Q: The target is the UPF0102 protein NE0719 from Pseudomonadota, possibly a single domain of it: MSSAGNKGSDAEQCAAAFLQQQKLTLLEKNYRCRFGEIDLIMREDDTVVFVEVRMRSSDRFGGAAASITAAKQSRLIRTARHYLAGHEGDFPCRFDAVLISGNRENEIEWIRNAFDES

The starting binder is an antibody Fv: VH: EVQLVESGGGLVQPGRSLRLSCAASGFALSKYKMHWVRQAPGKGLEWVSGIRGESDLAGYADSVKGRFIISRDNAKNSLHLQMNSLRVEDTALYYCAKEWTEEDDDDDGGTDFVFDVWGQGTTVTVSS VL: QSVLTQPPSVSGAPGQRVTISCTGSSSNVDLEDGVHWYQQLPGTAPKLLIYDYSKRRSGVPDRFSGSKSGTSASLAITGLQAEDEADYYCQSISLNRRRIVFGGGTRLTVL

Structure prediction before any mutation:
């Protein structure tokens, strides 16, 4: 099996481990519903944190790499609400991003509140 | 094989407490999202509360928030509902329900929040 | 009042077709998150019939079918039989309130 097909999964595992070292608890990986998917779902205290993980080559370091399009934001928000319904409905939530540079292993940029639910 | 059995219902006075239990068999309760759904006499179904299998986090209907506490005991494979400050309006048949977990890509999504197994319910009557 | 509206009752003769509607009653219950249908025979617990608008649970006869059009979903029962006499509930979610919601229920009478 080619490891190239697992690079996204490796990045997600790396991001999860990093966030756990920052005292977040992993709730779920790769949550999917008809509206989209969320790479990592974490908990920090009473807040549910939805995390978009991006893996970049070394030549992709830029402000634009941290941006999540409005269309992607809308899908992430709807997917998050789908996850929360009926089980964690009263807890606050936020959306973070984790950027991992593939060519410079263990370079991690964690962007808290990458966008809001509005 | 897969079965849910509720217990703990009864007649209580307003303002008192009652604890419901739901014994699960044929599956590990910790792997599934679980719910309480109630039905007042002659009325429809009303979702009450839900909890994820391995999380302490839970959701509640507005009508019971702050008064009811859902919990689970994974060692005993049981779900519980602590009902405090009971009101006449809480009179109902209380069902334990298991949410279906989708594992097959052939489904187009939308299988979340589907209750595939229900118990027969336990009756709570709140009356002075 | 219920955020999912169903007719309180419907009736039909044996062999006929009946439909039961389920319509969102607020802007945050748009039925795009799935609609599921349950049958409750008298004195029994609800049973899942249809999930995700139109998919039949294993063991449910194909005379039960579901569909969605716009902001309304429907359960259709063809070849009506006496044992179909029951209460029927639709169910979806309210994303803005983050909760599971049921319709008010429809009593089917077989004449």
């Amino acid at each position: 099996m080619s490891s190239a097909g697992n690079k996204g999964s490796d990045a997600e595992q790396c991001a999860a481990a990093f966030l756990q070292q920052q005292k977040l608890t992993l709730l779920e990986k790769n949550y999917r519903c008809r509206f989209g998917e969320i790479d990592l779902i974490m908990r920090e205290d009473d807040t549910v944190v939805f995390v978009e993980v991006r893996m970049r080559s070394s030549d992709r370091f830029g402000g634009a790499a941290a941006s999540i399009t409005a269309a992607k934001q809308s899908r992430l928000i709807r997917t998050a609400r789908h996850y929360l319904a009926g089980h964690e409905g009263d807890f606050p939530c936020r959306f973070d991003a984790v950027l991992i540079s593939g060519n410079r292993e263990n370079e991690i940029e964690w962007i808290r509140n990458a966008f809001d639910e509005s | 094989e897969v079965q849910l059995v509720e217990s703990g219902g009864g007649l209580v006075q307003p303002g008192r407490s009652l604890r419901l239990s739901c014994a699960a068999s044929g599956f590990a309760l910790s792997k599934y999202k679980m719910h309480w759904v109630r039905q007042a006499p002659g009325k429809g179904l009303e979702w009450v509360s839900g909890i994820r299998g391995e999380s302490d986090l839970a959701g509640y209907a507005d009508s019971v928030k702050g008064r009811f506490i859902i919990s689970r005991d994974n060692a005993k494979n049981s779900l519980h509902l602590q009902m405090n400050s009971l009101r006449v309006e809480d009179t109902a048949l209380y069902y334990c329900a298991k949410e279906w977990t989708e594992e097959d890509d052939d489904d187009d999504g939308g299988t979340d929040f589907v209750f595939d197994v229900w118990g027969q319910g336990t009756t709570v009557t709140v009356s002075s | 009042q219920s955020v999912l509206t169903q007719p309180p009752s419907v009736s039909g003769a044996p062999g006929q077709r009946v439909t039961i509607s389920c319509t969102g009653s607020s802007s945050n219950v748009d039925l795009e998150d799935g609609v599921h249908w349950y049958q409750q025979l008298p004195g029994t617990a609800p049973k899942l019939l249809i999930y995700d608008y139109s998919k039949r649970r294993s063991g449910v006869p194909d005379r039960f079918s579901g569909s969605k059009s716009g902001t309304s979903a429907s359960l259709a029962i063809t070849g009506l039989q006496a044992e179909d006499e029951a209460d029927y509930y639709c169910q979806s979610i309210s994303l803005n309130r983050r909760r599971i919601v049921f319709g008010g229920g429809t009593r089917l009478t077989v004449l």

How does it sit on the target?

A: The structures and binding outcomes are all computational estimates, and none has been measured. Numbering runs sequentially along each chain.

The antibody covers a target helix carrying R78, R81 and H82, and the following loop, A85 to F91. Heavy-chain residues surround target H87, while light-chain CDR3 lies against both helix and loop. Both chains also reach a second target loop, containing R34 and F35.

Q: Should I expect light-chain R99→K to leave binding intact, or change it?

A: Expect a change for the worse. This CDR3 arginine only grazes target A85 and G86, and lysine keeps its charge, yet the mutant cannot be placed with confidence. The contacts do not explain the loss.

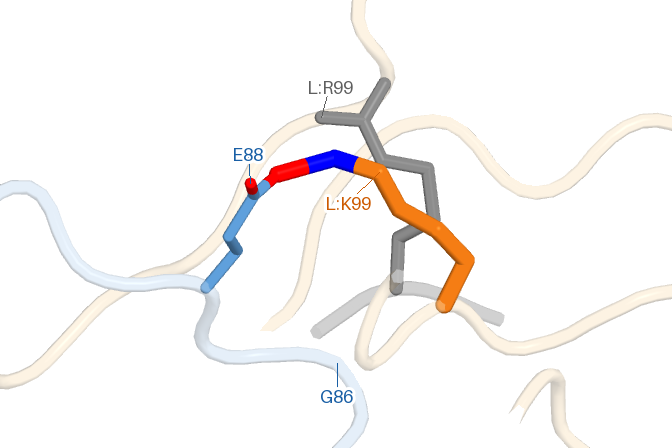
Light-chain R99→K near target G86 and E88, with the old side chain gray, the new one orange and target residues blue. Throughout, dashed lines are the polar contacts of just the one model drawn; the description keeps to bonds found in a majority of the models.

Q: Is binding preserved, improved or reduced following heavy-chain R52→Y?

A: Reduced, in the prediction. This CDR2 arginine hydrogen-bonds to the target's Y83 backbone, rests against Y83 and H87, and forms a salt bridge with E88. Tyrosine cannot supply that charge, but without a reliable pose the cause is uncertain.

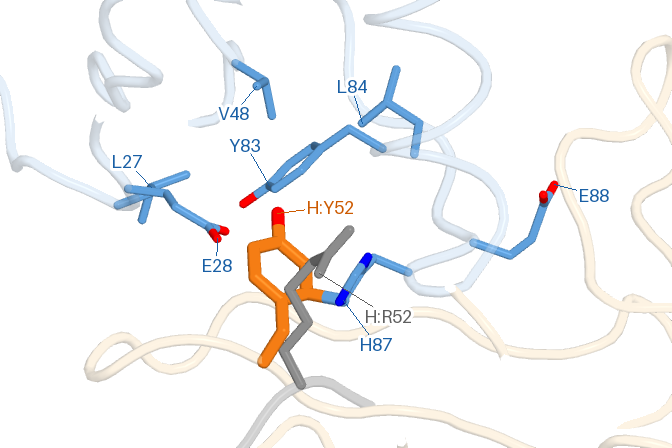
Heavy-chain R52→Y with target Y83, H87 and E88.

Q: Does light-chain D52→R make this a weaker binder?

A: Yes, it is predicted to be weaker. The CDR2 aspartate forms a salt bridge with target R34. The mutant's placement is unclear, but reversing the charge plausibly turns attraction into repulsion.

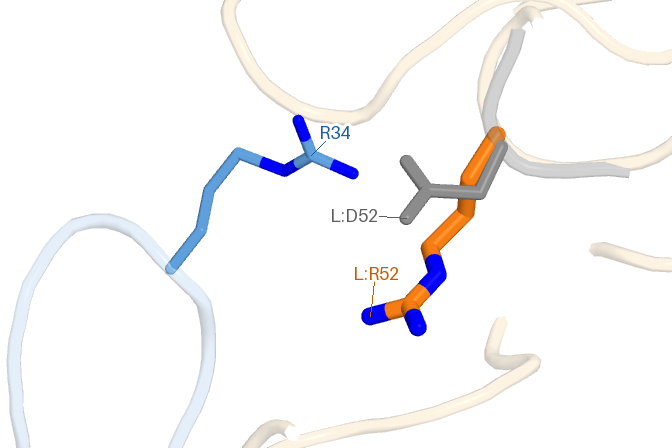
Light-chain D52→R beside target R34, overlaid on the earlier design's pose.

Q: Does light-chain I93→Q favour or disfavour binding?

A: It disfavours predicted binding. This CDR3 isoleucine lightly brushes target H82 and A85. A polar amide may lack partners there, though no dependable pose emerges to confirm that.

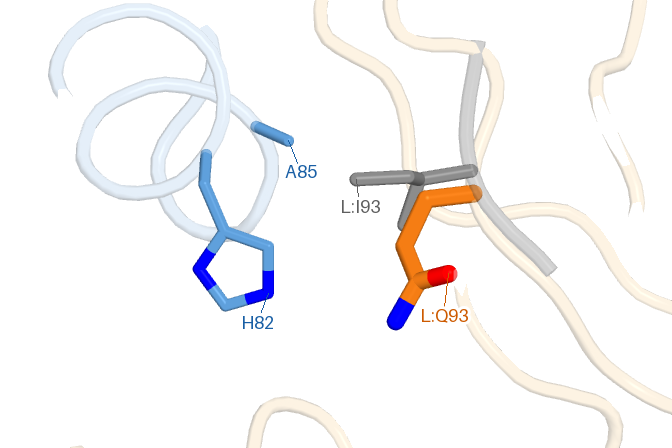
Light-chain I93→Q near target H82 and A85.

Q: Heavy-chain R52→G would impair recognition of the target. True?

A: True, as modelled. Glycine removes the side chain that reaches target Y83, H87 and E88, and may also loosen the binder's loop. How this mutant sits is unresolved.

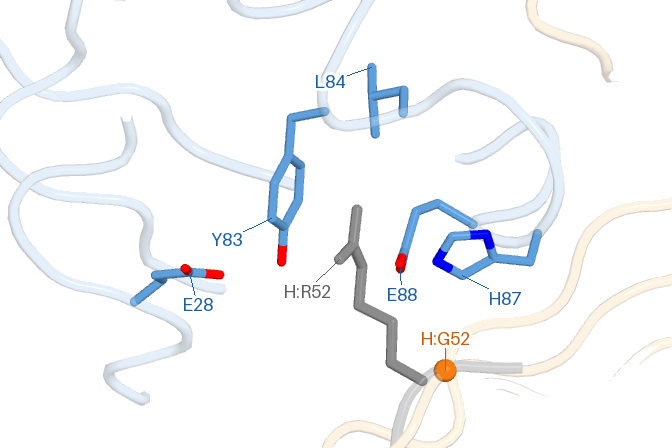
Heavy-chain R52→G with target Y83, H87 and E88.

Q: Is the heavy-chain F113→S mutant predicted to be the better binder?

A: No, it is predicted to be worse. The CDR3 phenylalanine nestles against target H82, A85 and H87. Serine is probably too small to fill that space, and it yields no trustworthy pose.

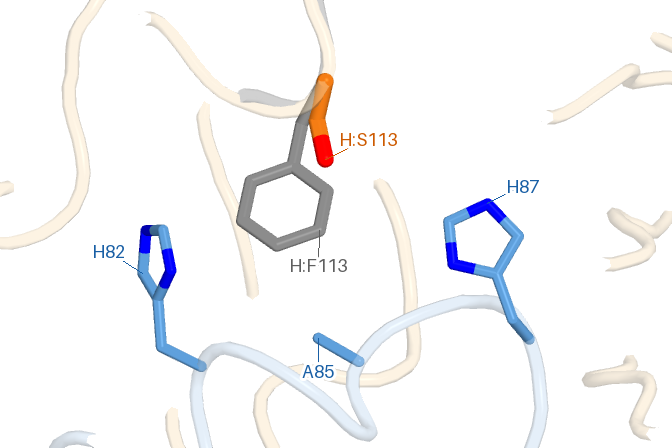
Heavy-chain F113→S overlaid on the earlier design's pose, with target H82, A85 and H87.

Q: Should I expect heavy-chain G109→Y to change binding?

A: Yes, expect a change for the better, making this the best design so far. The CDR3 glycine offers a backbone hydrogen bond to target R34. Tyrosine instead lies against target R32, C33 and R34, and the broader contact probably outweighs the lost bond.

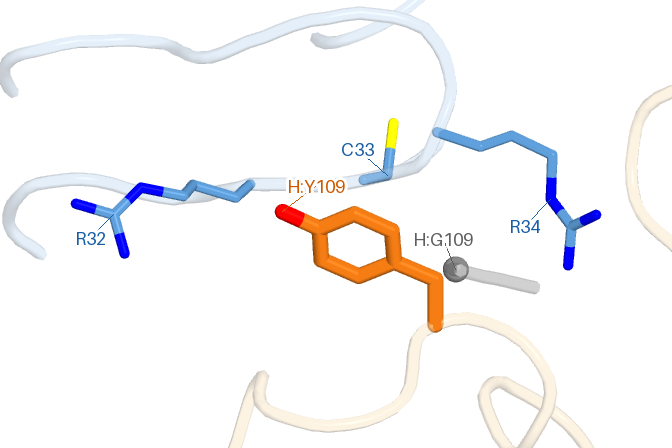
Heavy-chain G109→Y beside target R32, C33 and R34.

Q: With that tyrosine kept, does heavy-chain A58→P preserve, improve or reduce binding?

A: It reduces predicted binding. This CDR2 alanine shares a backbone-to-backbone hydrogen bond with target H87. Proline only skims target H87, E88 and F91, and heavy-chain F113 also loses its contact with H87. Proline's rigid ring and missing amide hydrogen probably suit this backbone pairing poorly.

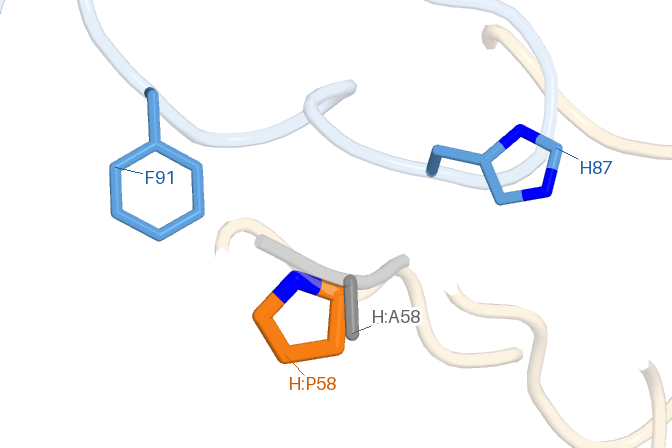
Heavy-chain A58→P near target H87 and F91.

Q: Does heavy-chain F113→S weaken the binder now that it carries the tyrosine?

A: Yes, it is predicted to be far weaker than the best design so far, again with no clear placement. The added tyrosine apparently cannot make up for removing the ring against target H82, A85 and H87.

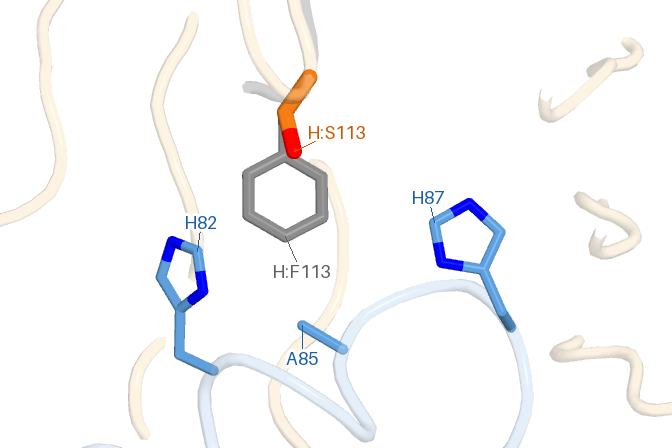
Heavy-chain F113→S with target H82, A85 and H87, superimposed on the earlier design's pose.

Q: Comment on whether heavy-chain K33→Q favours binding.

A: It disfavours binding in the model. This CDR1 lysine leans on target H87. Shorter, neutral glutamine may cover it less well, but the mutant's pose is too uncertain to tell.

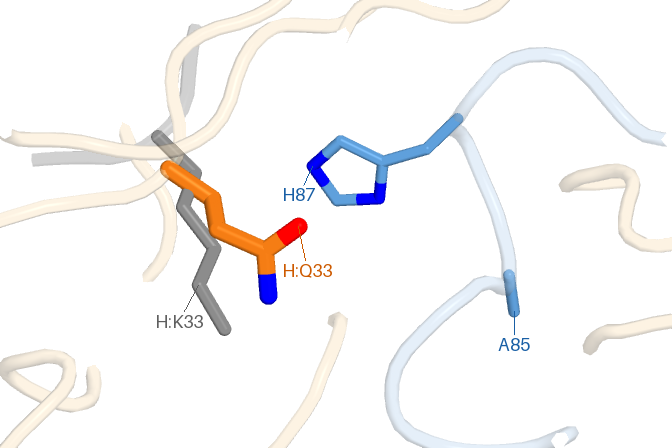
Heavy-chain K33→Q near target A85 and H87.

Q: Light-chain D33→A would impair recognition. True?

A: Not true; predicted recognition improves, and the substitution is kept. This CDR1 aspartate pairs with target R78 in the starting design, but just before this substitution it only rests against target F35. Alanine keeps that contact, and may help by removing a charge beside a hydrophobic ring.

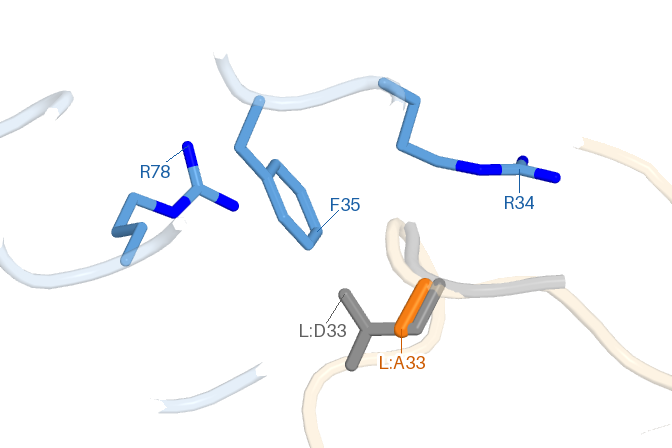
Light-chain D33→A with target R34, F35 and R78.

Q: Is a heavy-chain R52→F mutant of that design predicted to bind better?

A: No, far worse. Here the arginine touches target Y83 and H87 and hydrogen-bonds to the Y83 backbone. Phenylalanine retains only the H87 contact, and light-chain R98 loses its backbone hydrogen bond with target G86.

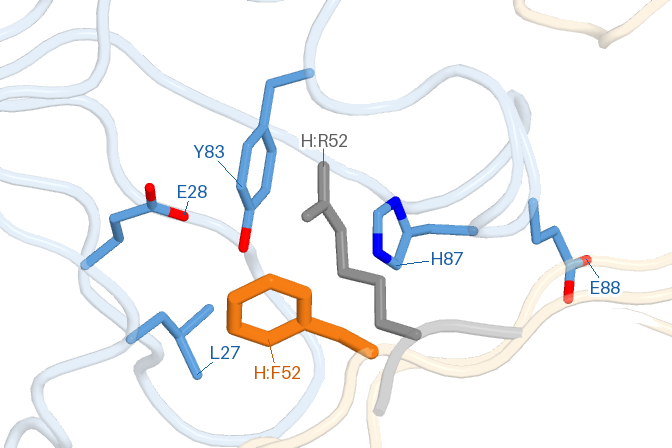
Heavy-chain R52→F with target Y83, H87 and E88.

Q: Should I expect heavy-chain R52→P to leave binding intact, or change it?

A: Expect it to stay about intact, though the best design so far keeps arginine. Like phenylalanine, proline retains only target H87 and costs light-chain R98 its bond with target G86. Light-chain D30 also loses its salt bridge with target R78. The contacts therefore do not explain why proline is tolerated when tyrosine, glycine and phenylalanine are not.

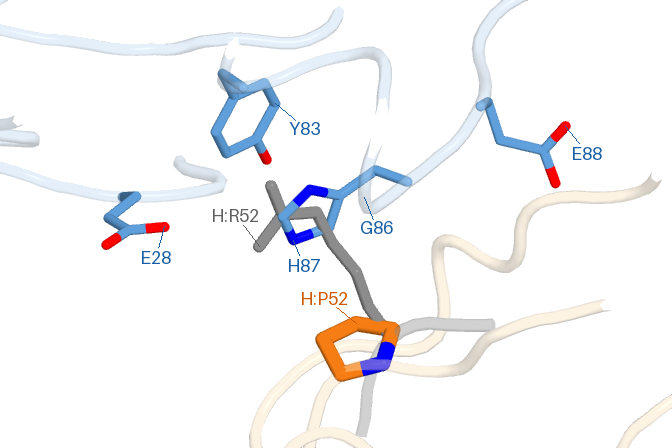
Heavy-chain R52→P with target Y83, G86, H87 and E88.

Q: Is binding preserved, improved or reduced after light-chain L95→P?

A: Greatly reduced, by prediction. This CDR3 leucine touches target F35, R81 and H82, spanning loop and helix. The mutant has no convincing pose; proline may both shorten that reach and distort the binder's backbone.

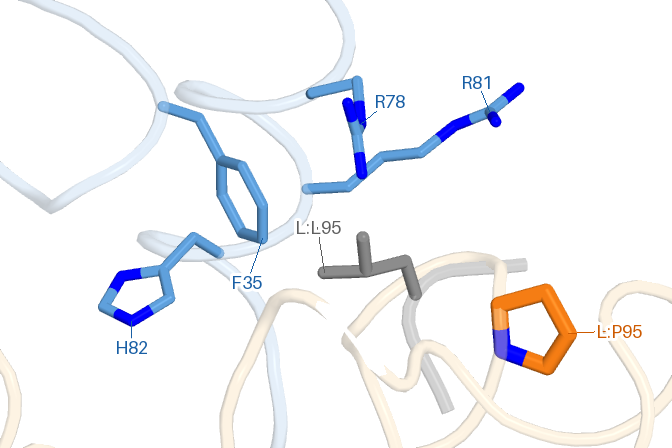
Light-chain L95→P overlaid on the earlier design's pose, with target F35, R78, R81 and H82.

Q: Would heavy-chain A58→W make a weaker binder?

A: Yes, a far weaker one is predicted, and its position cannot be settled. Tryptophan's bulk may prevent the close approach that alanine's backbone bond with target H87 requires.

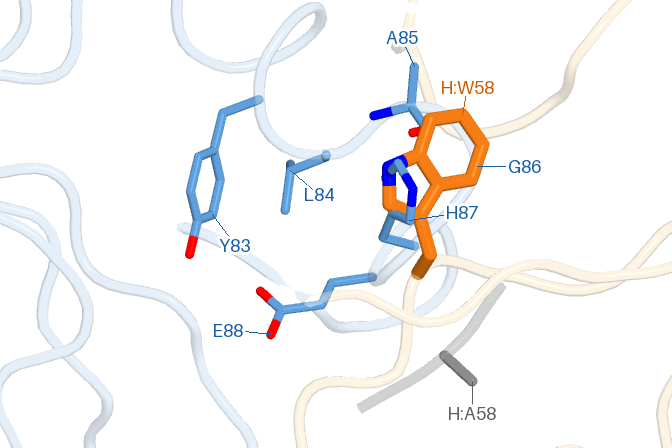
Heavy-chain A58→W superimposed on the earlier design's pose, with target Y83 through E88.

Q: Does heavy-chain F113→H favour or disfavour binding?

A: It favours predicted binding and is kept. Histidine gives up phenylalanine's contact with target H87, but still sits against H82 and A85 and now hydrogen-bonds to both backbones. Light-chain I93 also closes on target H82. Given the serine results, this site seems to suit a ring, especially one able to form hydrogen bonds.

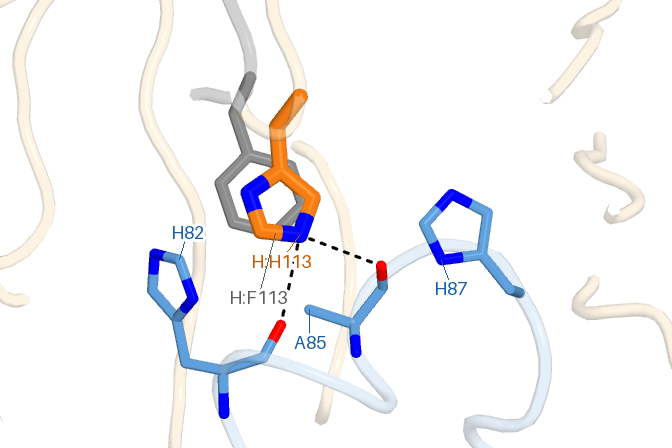
Heavy-chain F113→H with target H82, A85 and H87.

Q: Which design is best overall?

A: The one combining heavy-chain G109→Y and F113→H with light-chain D33→A: VH: EVQLVESGGGLVQPGRSLRLSCAASGFALSKYKMHWVRQAPGKGLEWVSGIRGESDLAGYADSVKGRFIISRDNAKNSLHLQMNSLRVEDTALYYCAKEWTEEDDDDDYGTDHVFDVWGQGTTVTVSS VL: QSVLTQPPSVSGAPGQRVTISCTGSSSNVDLEAGVHWYQQLPGTAPKLLIYDYSKRRSGVPDRFSGSKSGTSASLAITGLQAEDEADYYCQSISLNRRRIVFGGGTRLTVL

It is predicted to bind far better than the starting design, with moderate confidence in the modelled interface.

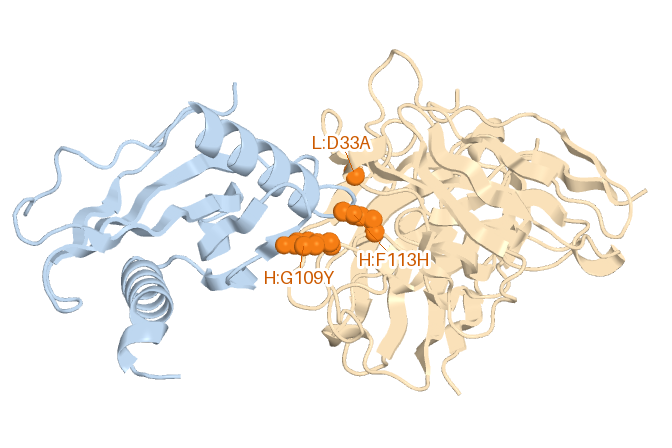
The final complex, with the target pale blue, the binder pale orange and side chains that differ from the start as orange spheres.

Q: What does this target want from a binder?

A: The predictions favour a close fit around target H87, with lysine at heavy-chain 33, a small residue capable of backbone pairing at heavy-chain 58, and arginine at heavy-chain 52, where proline is also tolerated. Light-chain R98 holds the same target loop, though no substitution tests it.

By target H82 and A85, they favour a hydrogen-bonding ring at heavy-chain 113 and nonpolar side chains at light-chain 93 and 95. Around target R32 to F35, they favour tyrosine at heavy-chain 109, an acid at light-chain 52 and a small neutral residue at light-chain 33.

In the heavy chain, they argue against glycine or aromatics at 52, proline or great bulk at 58, and shrinking 113. In the light chain, they argue against a positive charge facing target R34, glutamine at 93, proline at 95, and even the conservative R99→K.